Biochemist: An arginine stands out on this target, a lysozyme inhibitor from Betaproteobacteria: in the starting model, the antibody's VL loops close around it.

The target sequence, possibly a single domain, is: MLRIATLLLLCSLPALGNELFIGTVSRHGTQLVLTRCDAAKNRYLLVDAEGSRQPVLPSLLNAGLDPQRPTYLALFAKYDARHGRDYLIVSAVKHLEQGRSCHLPD

The starting Fv is: VH: EVHLVESGGALVKPGGSLKLSCAASGFTFSRQGMSWVRQTPDKRLEWVATINSNGGRTYYPDSVKGQFTISRDNAKNTLYLQMSSLKSEDTAMYYCSIYLDDDKHYWGQGTSVTVSS VL: DVLMTQTPLSLPVSLGDQASISCKSSQSLVSSSLGSDLEWYLQKPGQSPKLLVYKVSKRASGVPDRFSGSGSGTDFTLKISRVEAEDLGTYYCFQGGRYPYAFGGGTKLEIK

Modelled complex:
Amino acid sequence: MLRIATLLLLCSLPALGNELFIGTVSRHGTQLVLTRCDAAKNRYLLVDAEGSRQPVLPSLLNAGLDPQRPTYLALFAKYDARHGRDYLIVSAVKHLEQGRSCHLPD
Amino acid sequence: EVHLVESGGALVKPGGSLKLSCAASGFTFSRQGMSWVRQTPDKRLEWVATINSNGGRTYYPDSVKGQFTISRDNAKNTLYLQMSSLKSEDTAMYYCSIYLDDDKHYWGQGTSVTVSS
Amino acid sequence: DVLMTQTPLSLPVSLGDQASISCKSSQSLVSSSLGSDLEWYLQKPGQSPKLLVYKVSKRASGVPDRFSGSGSGTDFTLKISRVEAEDLGTYYCFQGGRYPYAFGGGTKLEIK
């Protein structure tokens, strides 16, 4: 009995302008808000790119986020601003951890 | 119901200063970005400032950059526009405005600023 | 900076006519990941502007279906299929996709 472990080598480059954003995520109805792990605690509305074939937000909305605990989220996104609203156009989730708040590295 | 009320408009001499206020209600003020837009006597509309929900980001066109300062007090649900070095071309009706969603854009009734000798 | 040019400046019509208003941007509005933030507003006499159309072609809540927006890239149009008296006022296009934001110069819709 031989089980072949298929290692997927992802050779895809991140989209131009994508950066890593780390914070806590909260849900407000159908909206997801990331509060960045920084001194200013900037807040960003999370969206998928218009017309995206690989939307990320449905899986985050279905993750069962607990409003009574912080949820740590690291994601790749492009920042954009419209009408005084700060957006992150999400391309990928790197890490999601319920019950975890922000940490500053030593 | 969304309600935006501008105040503080006045007649001011060239070189003067003025601070406008916008009192807001009917939505969670601290979660929303807001803007100031002006309408000059010839009925042209010009965007003049935008501020994000916590006040950490502000945006201006070059025409008023360094002259106007947008600010907010989230405890008082109030938006401000500090104007300095006023010129005759700053004569306008000043509106505060907000997008609650892509399809929900609200404006106040405006406050009138006249810059004249 | 993106310049928005509206034509015509004045549009006299009879009630029941179709009206068409053009708005042209100096740069393409197509490249925004949030979609094209091209909007149309109506300002009736003595009132603040009200949103009619957002994202080029989507009608705002409560806006009658006789209003339609269309276009892409740099060329945009607002059409009113049957003008009614309540449609009088000044129409503005607006781009909110790139700082600095810009309005068109306005088109006054008036009854002959």
């Amino acid at each position: 009995m031989l089980r072949i472990a298929t290692l997927l080598l992802l050779c895809s480059l991140p989209a131009l302008g994508n950066e890593l954003f780390i914070g806590t995520v909260s849900r407000h109805g159908t909206q997801l808000v990331l509060t960045r792990c920084d001194a200013a605690k900037n807040r960003y509305l999370l969206v998928d790119a218009e017309g995206s074939r690989q939307p990320v937000l449905p899986s985050l909305l279905n993750a069962g986020l607990d409003p009574q605990r912080p949820t740590y989220l690291a994601l790749f996104a492009k920042y954009d601003a419209r009408h005084g609203r700060d957006y992150l156009i999400v391309s990928a989730v790197k890490h999601l951890e319920q019950g975890r708040s922000c940490h500053l590295p030593d | 119901e969304v309600h935006l009320v501008e105040s503080g408009g006045a007649l001011v001499k060239p070189g003067g200063s003025l601070k406008l206020s916008c009192a807001a209600s009917g939505f969670t003020f601290s979660r929303q970005g807001m803007s100031w837009v002006r309408q000059t006597p010839d009925k042209r509309l010009e965007w003049v400032a935008t501020i994000n929900s916590n006040g950490g980001r502000t945006y201006y066109p070059d025409s008023v950059k360094g002259q106007f300062t947008i600010s907010r007090d989230n405890a008082k649900n109030t938006l401000y526009l500090q104007m300095s070095s006023l010129k005759s071309e700053d004569t306008a009706m000043y509106y505060c405005s907000i997008y609650l969603d892509d399809d929900k854009h609200y404006w106040g009734q405006g406050t009138s600023v006249t810059v004249s000798s | 900076d993106v310049l928005m040019t509206q034509t015509p400046l004045s549009l006299p019509v009879s009630l029941g006519d179709q009206a068409s208003i053009s708005c042209k941007s100096s740069q393409s509005l197509v490249s925004s990941s949030l979609g094209s933030d091209l909007e149309w507003y109506l300002q009736k006499p003595g009132q603040s502007p009200k949103l009619l159309v957002y994202k080029v072609s989507k009608r705002a809540s409560g806006v009658p279906d006789r209003f339609s927006g269309s276009g892409s890239g740099t060329d945009f149009t607002l059409k009113i299929s049957r003008v009614e008296a309540e449609d009088l006022g000044t129409y503005y296009c607006f781009q909110g996709g790139r700082y600095p934001y810009a309005f068109g110069g306005g088109t006054k819709l008036e009854i002959k």

Structural biologist: Every structure and binding effect here is computed, not measured. Numbering runs sequentially along each chain. Antibody residues carry VH or VL, and the rest are the target's. Each round mutates the incumbent, the best design so far.

Biochemist: Take VL L to I at position 34, D to N at 37 and Y to K at 99. Beneficial, detrimental or neutral?

Structural biologist: Strongly detrimental, by prediction. VL L34 originally nestles against D80, R82, Y87 and I89, VL D37 forms a salt bridge with R82, and VL Y99 grazes A81, H83 and G84. The variant has no reliable pose, but asparagine cannot replace that charge pairing, which may contribute.

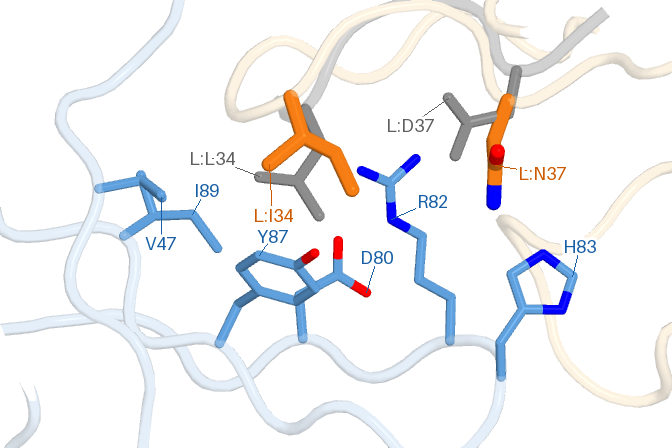
VL L to I at 34 and D to N at 37 near D80, R82, Y87 and I89, with old side chains gray, new ones orange and target residues blue. Dashes in these pictures mark polar contacts in a single prediction; the text counts only contacts that most of the models share.

Biochemist: How is recognition affected by VH R to Y at position 57, Y to M at 59 and D to Y at 102?

Structural biologist: Predicted recognition suffers. The mutations remove salt bridges from VH R57 to D86 and VH D102 to R85, plus the hydrogen bond from VH Y59 to Y79. Losing those polar partners is a plausible cause, though the new placement is uncertain.

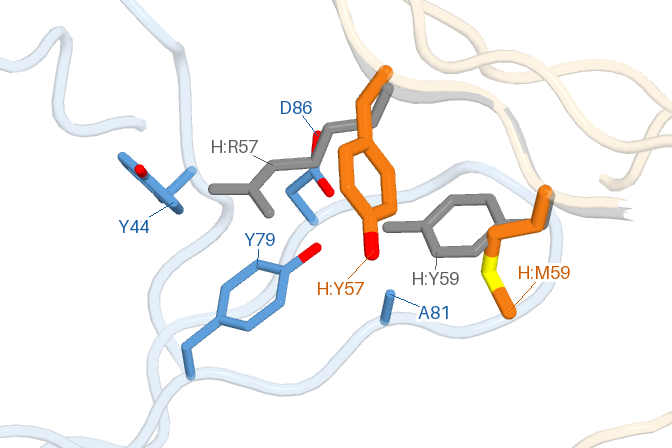
VH R to Y at 57 and Y to M at 59, overlaid on the earlier pose near Y79 and D86.

Biochemist: Is VL S to D at position 33, with Y to E at 101, an improvement or a regression?

Structural biologist: A predicted improvement, and the new incumbent. VL D33 keeps the serine's backbone hydrogen bond to E50 and packing on I89, while its carboxylate adds a salt bridge to K78. VL E101 gives up the tyrosine's hydrogen bond to the H83 backbone. Around R82, VL S31 and VL G35 gain hydrogen bonds as VL S32 loses one. The new charge pair is an attractive explanation, but neither mutation is tested alone.

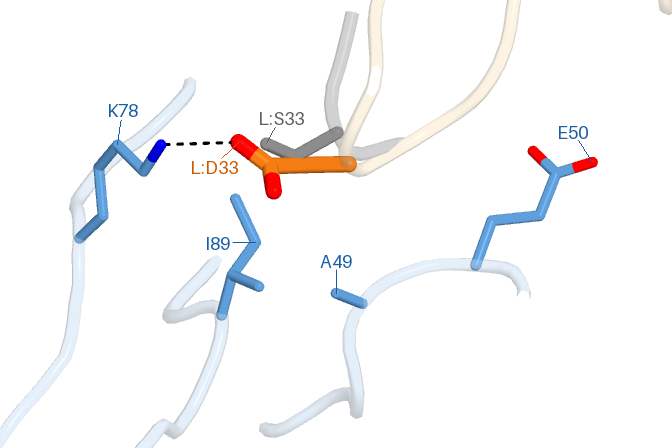
VL S to D at 33, beside E50, K78 and I89.

Biochemist: Describe the affinity change for Y to L at position 99 in both VH and VL.

Structural biologist: Predicted affinity falls sharply, and no dependable pose emerges. In the incumbent, VH Y99 rests on H83, while VL Y99 lies against A81 and hydrogen-bonds to the backbone of H83 and G84. Leucine offers neither ring nor hydroxyl, so it probably serves this loop poorly.

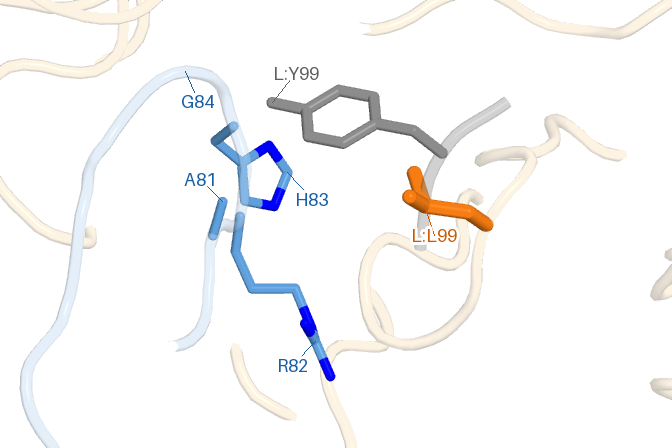
VL Y to L at 99, near A81, R82, H83 and G84.

Biochemist: Do VH S to R at position 53, Y to S at 99 and L to V at 100 give a better binder?

Structural biologist: No, predicted worse. VH S99 still touches H83 and adds hydrogen bonds to R85, which also pairs with VH D102. However, VH V100 lacks the leucine's backbone bond to R85, and VH N54 loses its bond to N42. VH R53, replacing a serine that skims G84, puts positive charge near R43. Those costs may outweigh the gains.

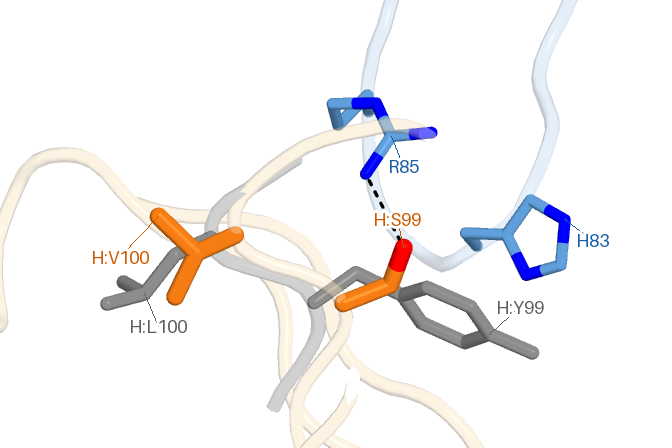
VH Y to S at 99 and L to V at 100, with H83 and R85.

Biochemist: What do VL D to V at position 33, L to M at 34 and D to Q at 37 do to the complex?

Structural biologist: They weaken it greatly in the prediction. The salt bridges to K78 and R82 both disappear, and VL M34 reaches R82 and Y87 but misses D80 and I89. VL G97 also loses its backbone bond to R82. Neutral replacements seem a poor match for this basic patch.

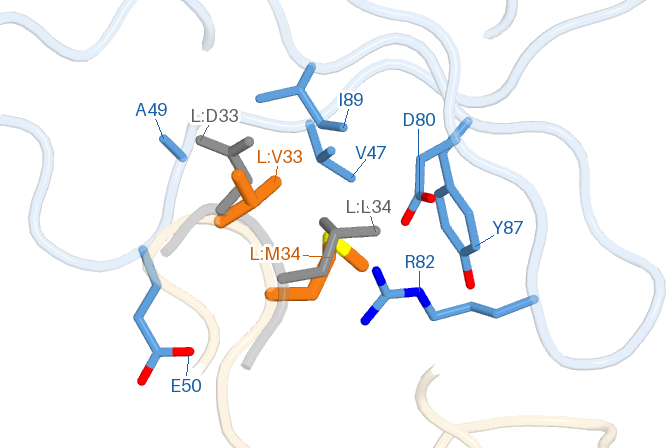
VL L to M at 34 and D to V at 33, near E50, D80, R82, Y87 and I89.

Biochemist: How would you label VH T to H at position 50, with VL G to D at 96 and G to Y at 97?

Structural biologist: Highly detrimental, as modelled. VH T50 brushes H83 and G84, VL G96 brushes R82 and H83, and the VL G97 backbone bonds to R82. Larger residues may crowd the target loop, but without a trustworthy pose that remains an inference.

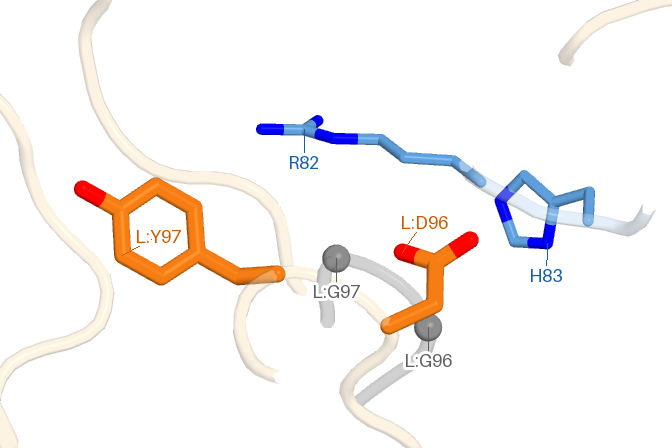
VL G to D at 96 and G to Y at 97, superimposed on the earlier pose beside R82 and H83.

Biochemist: I wonder how recognition responds to VH Y to D at position 99 and VL D to R at 37.

Structural biologist: It is predicted to suffer badly. VH D99 keeps contact with H83 and gains hydrogen bonds to it and R85. But VL R37 trades the R82 salt bridge for a like charge near R85, while VL S31 and VL G35 lose their bonds to R82. The charge reversal is the likelier culprit.

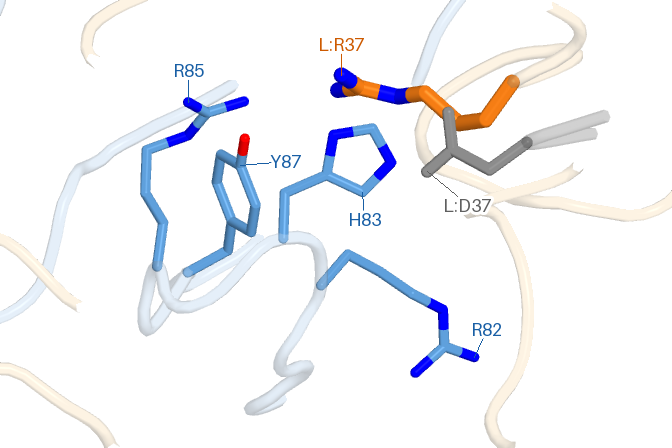
VL D to R at 37, among R82, H83, R85 and Y87.

Biochemist: Improvement or regression for VH Q to W at position 32, with VL S to Y at 32 and D to R at 33?

Structural biologist: A predicted regression. VH W32 packs against R85, which the glutamine only grazes, and VL Y32 stays as marginal to E50 as the serine. VL R33 keeps the E50 backbone bond and lies against A49, K78 and I89, but cannot form the salt bridge. The extra packing apparently fails to compensate.

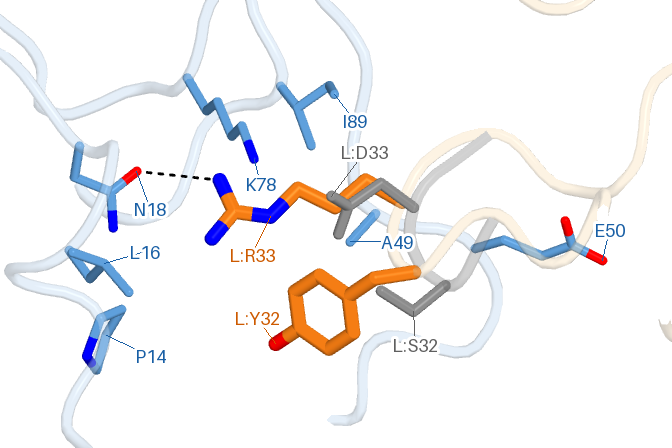
VL D to R at 33 and S to Y at 32, near A49, E50, K78 and I89.

Biochemist: What happens to affinity with VH G to V at position 33 and VL E to K at 101?

Structural biologist: Predicted affinity drops steeply, with no convincing pose. VH G33 only skims G84, and VL E101 only skims H83, so lost contacts explain little. Added bulk, or another positive charge facing an arginine-rich loop, could be responsible.

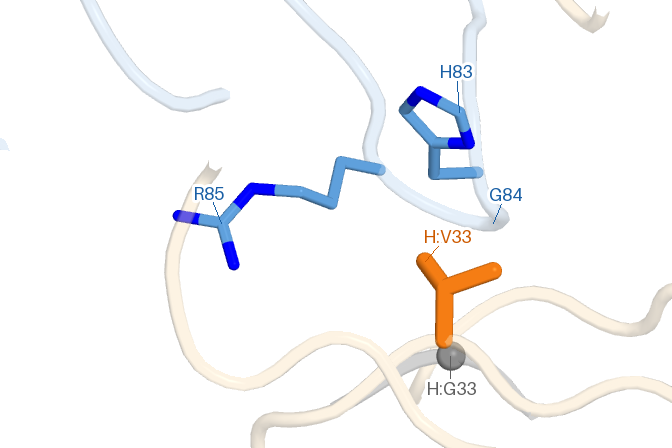
VH G to V at 33, laid over the earlier pose by H83, G84 and R85.

Biochemist: Is binding better with VH T to Y at position 50, plus VL L to Y at 34 and D to E at 37?

Structural biologist: No, predicted far worse, and the placement is unresolved. All three side chains grow: VH T50 borders H83 and G84, VL L34 fills its niche by Y87 and I89, and VL D37 pairs with R82. Glutamate preserves the charge, so fit may be the problem.

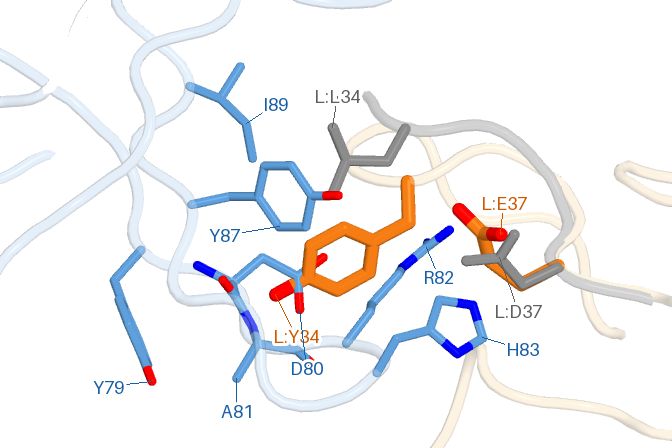
VL L to Y at 34 and D to E at 37, overlaid on the earlier pose near D80, R82, Y87 and I89.

Biochemist: What do VH R to Y at position 31 and Y to S at 99, with VL S to P at 32, do to the complex's strength?

Structural biologist: They strengthen it in the prediction, and this variant becomes the incumbent. VH R31 touches H28 but sits near the like-charged R43; tyrosine removes that repulsion and packs against H28, V33 and R43. VH S99 again retains H83 and bonds to R85, which pairs with VH D102 but loses its bond to VH L100. VH N54 gains a bond to the A40 backbone, while VL P32, like the serine, hardly meets E50. Since VH S99 also appears in a losing variant, the tyrosine is a tempting explanation, though it is not isolated.

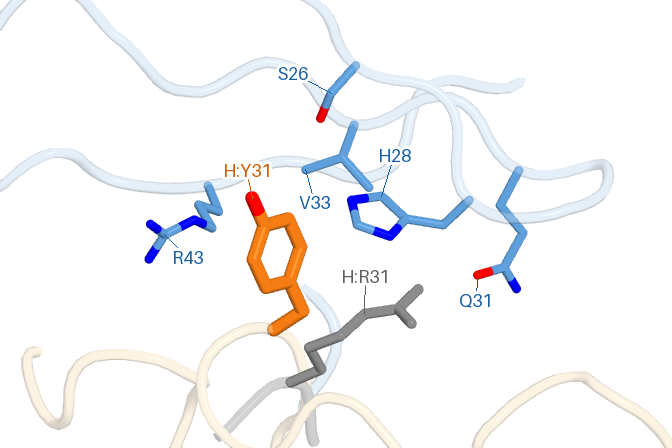
VH R to Y at 31, with H28, V33 and R43.

Biochemist: Give a label to VH S to T at position 30 and G to L at 33, with VL D to K at 37.

Structural biologist: Severely detrimental, by prediction. VH position 30 remains peripheral to R43, and VH L33 gains packing on G84, R85 and D86. Yet VL K37 touches H83 instead of pairing with R82, VL S31 loses its R82 bond, and VH S99 loses its H83 packing and one R85 bond. Both charge reversal and crowding may disturb the loop's fit.

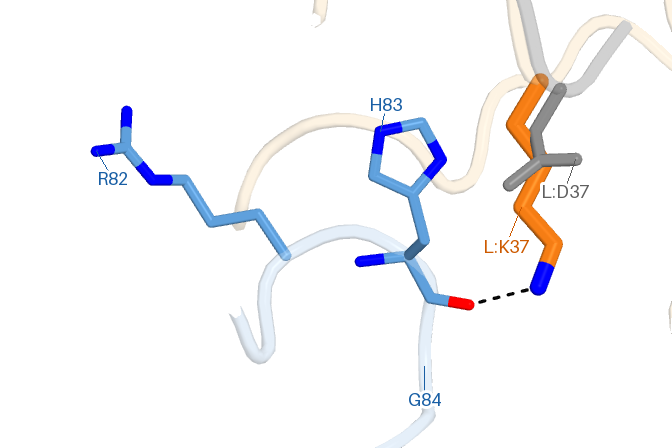
VL D to K at 37, near R82, H83 and G84.

Biochemist: How does recognition fare with VH Y to K at position 31 and L to F at 100?

Structural biologist: It declines in the model. VH K31 loses the ring's contacts with H28 and V33 and returns positive charge to the vicinity of R43. The VH N54 bond to A40 also goes. VH position 100 makes little contact either way, which points toward the lysine.

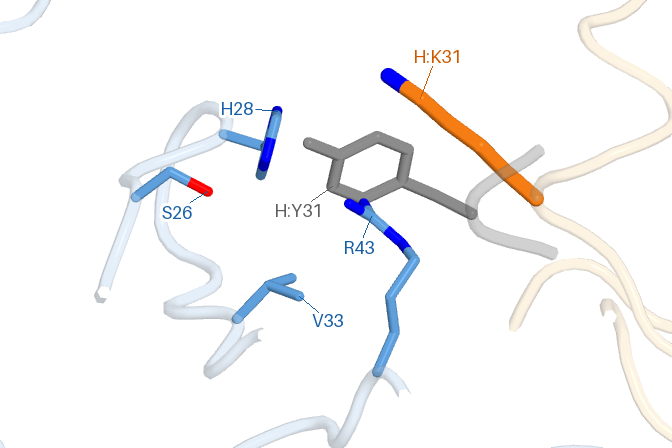
VH Y to K at 31, beside H28, V33 and R43.

Biochemist: Are VH L to T at position 100 and VL G to Y at 35 an improvement or a regression?

Structural biologist: A large predicted regression, without a credible pose. VH L100 only brushes Q31 and R85, whereas the VL G35 backbone bonds to both E50 and R82. A bulky ring may disrupt a loop shape that glycine permits.

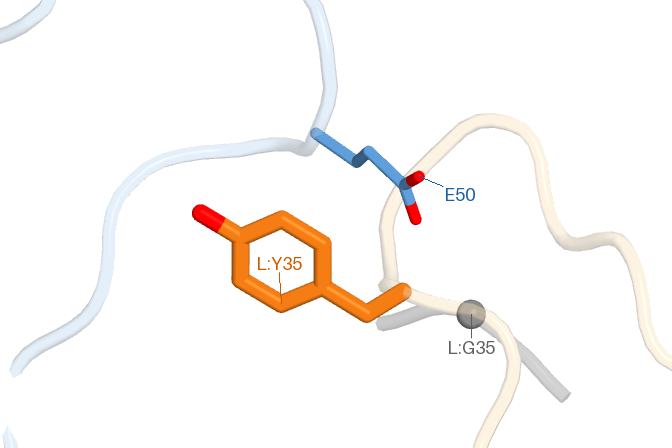
VL G to Y at 35, next to E50.

Biochemist: Describe the affinity change for VH S to A at position 99, with VL S to G at 31 and G to Y at 96.

Structural biologist: Predicted affinity falls a long way. The mutations remove hydroxyls from serines that bond to R85 and R82, and add a ring where glycine skims R82 and H83. The pose is too uncertain to apportion blame.

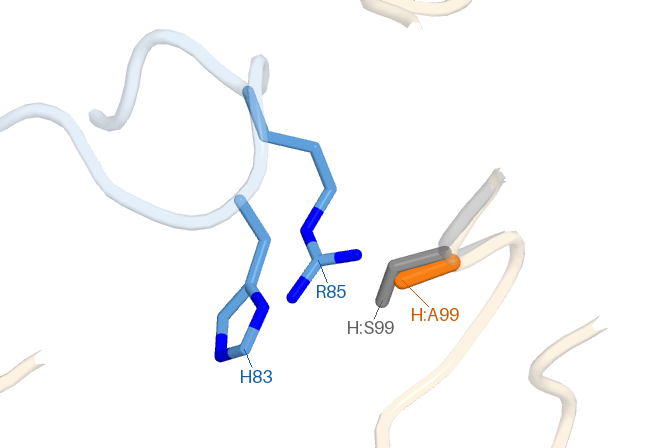
VH S to A at 99, superimposed on the earlier pose with H83 and R85.

Biochemist: Which design comes out best overall?

Structural biologist: The one carrying VH Y31 and S99 with VL P32, D33 and E101. Its predicted binding is far better than the start's, with moderate confidence in the interface.

Its sequences are: VH: EVHLVESGGALVKPGGSLKLSCAASGFTFSYQGMSWVRQTPDKRLEWVATINSNGGRTYYPDSVKGQFTISRDNAKNTLYLQMSSLKSEDTAMYYCSISLDDDKHYWGQGTSVTVSS VL: DVLMTQTPLSLPVSLGDQASISCKSSQSLVSPDLGSDLEWYLQKPGQSPKLLVYKVSKRASGVPDRFSGSGSGTDFTLKISRVEAEDLGTYYCFQGGRYPEAFGGGTKLEIK

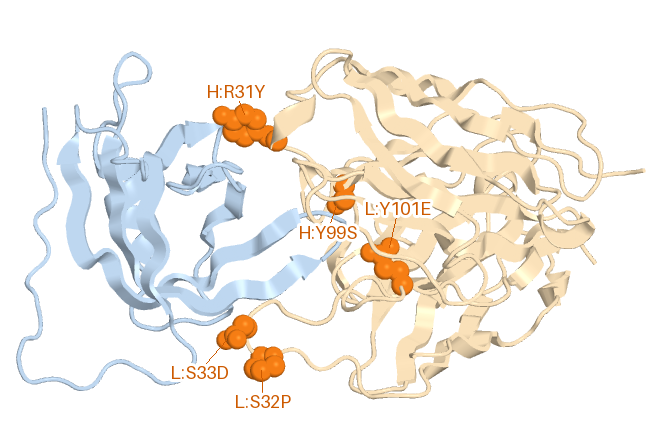
The final complex, with the target pale blue, the antibody pale orange and side chains that differ from the start as orange spheres.

Biochemist: So what does this target want from a binder?

Structural biologist: The predictions favor acidic partners for its basic residues: VL D33 for K78, VL D37 for R82 and VH D102 for R85. The acidic D86 takes VH R57 and VH N52. They also favor leucine at VL 34 against Y87 and I89, tyrosine at VL 99 along the H83 and G84 backbone, and an uncharged ring at VH 31 over H28, V33 and R43. Serines at VL 31 and VH 99 supply hydrogen bonds to R82 and R85.

They disfavor positive charge facing K78, R43, R82 or R85, and extra bulk at VH 33 and 50 or VL 35, 96 and 97. Every variant replacing VL D37 is predicted to bind far worse. Because mutations always come in groups, each single-position preference remains an inference.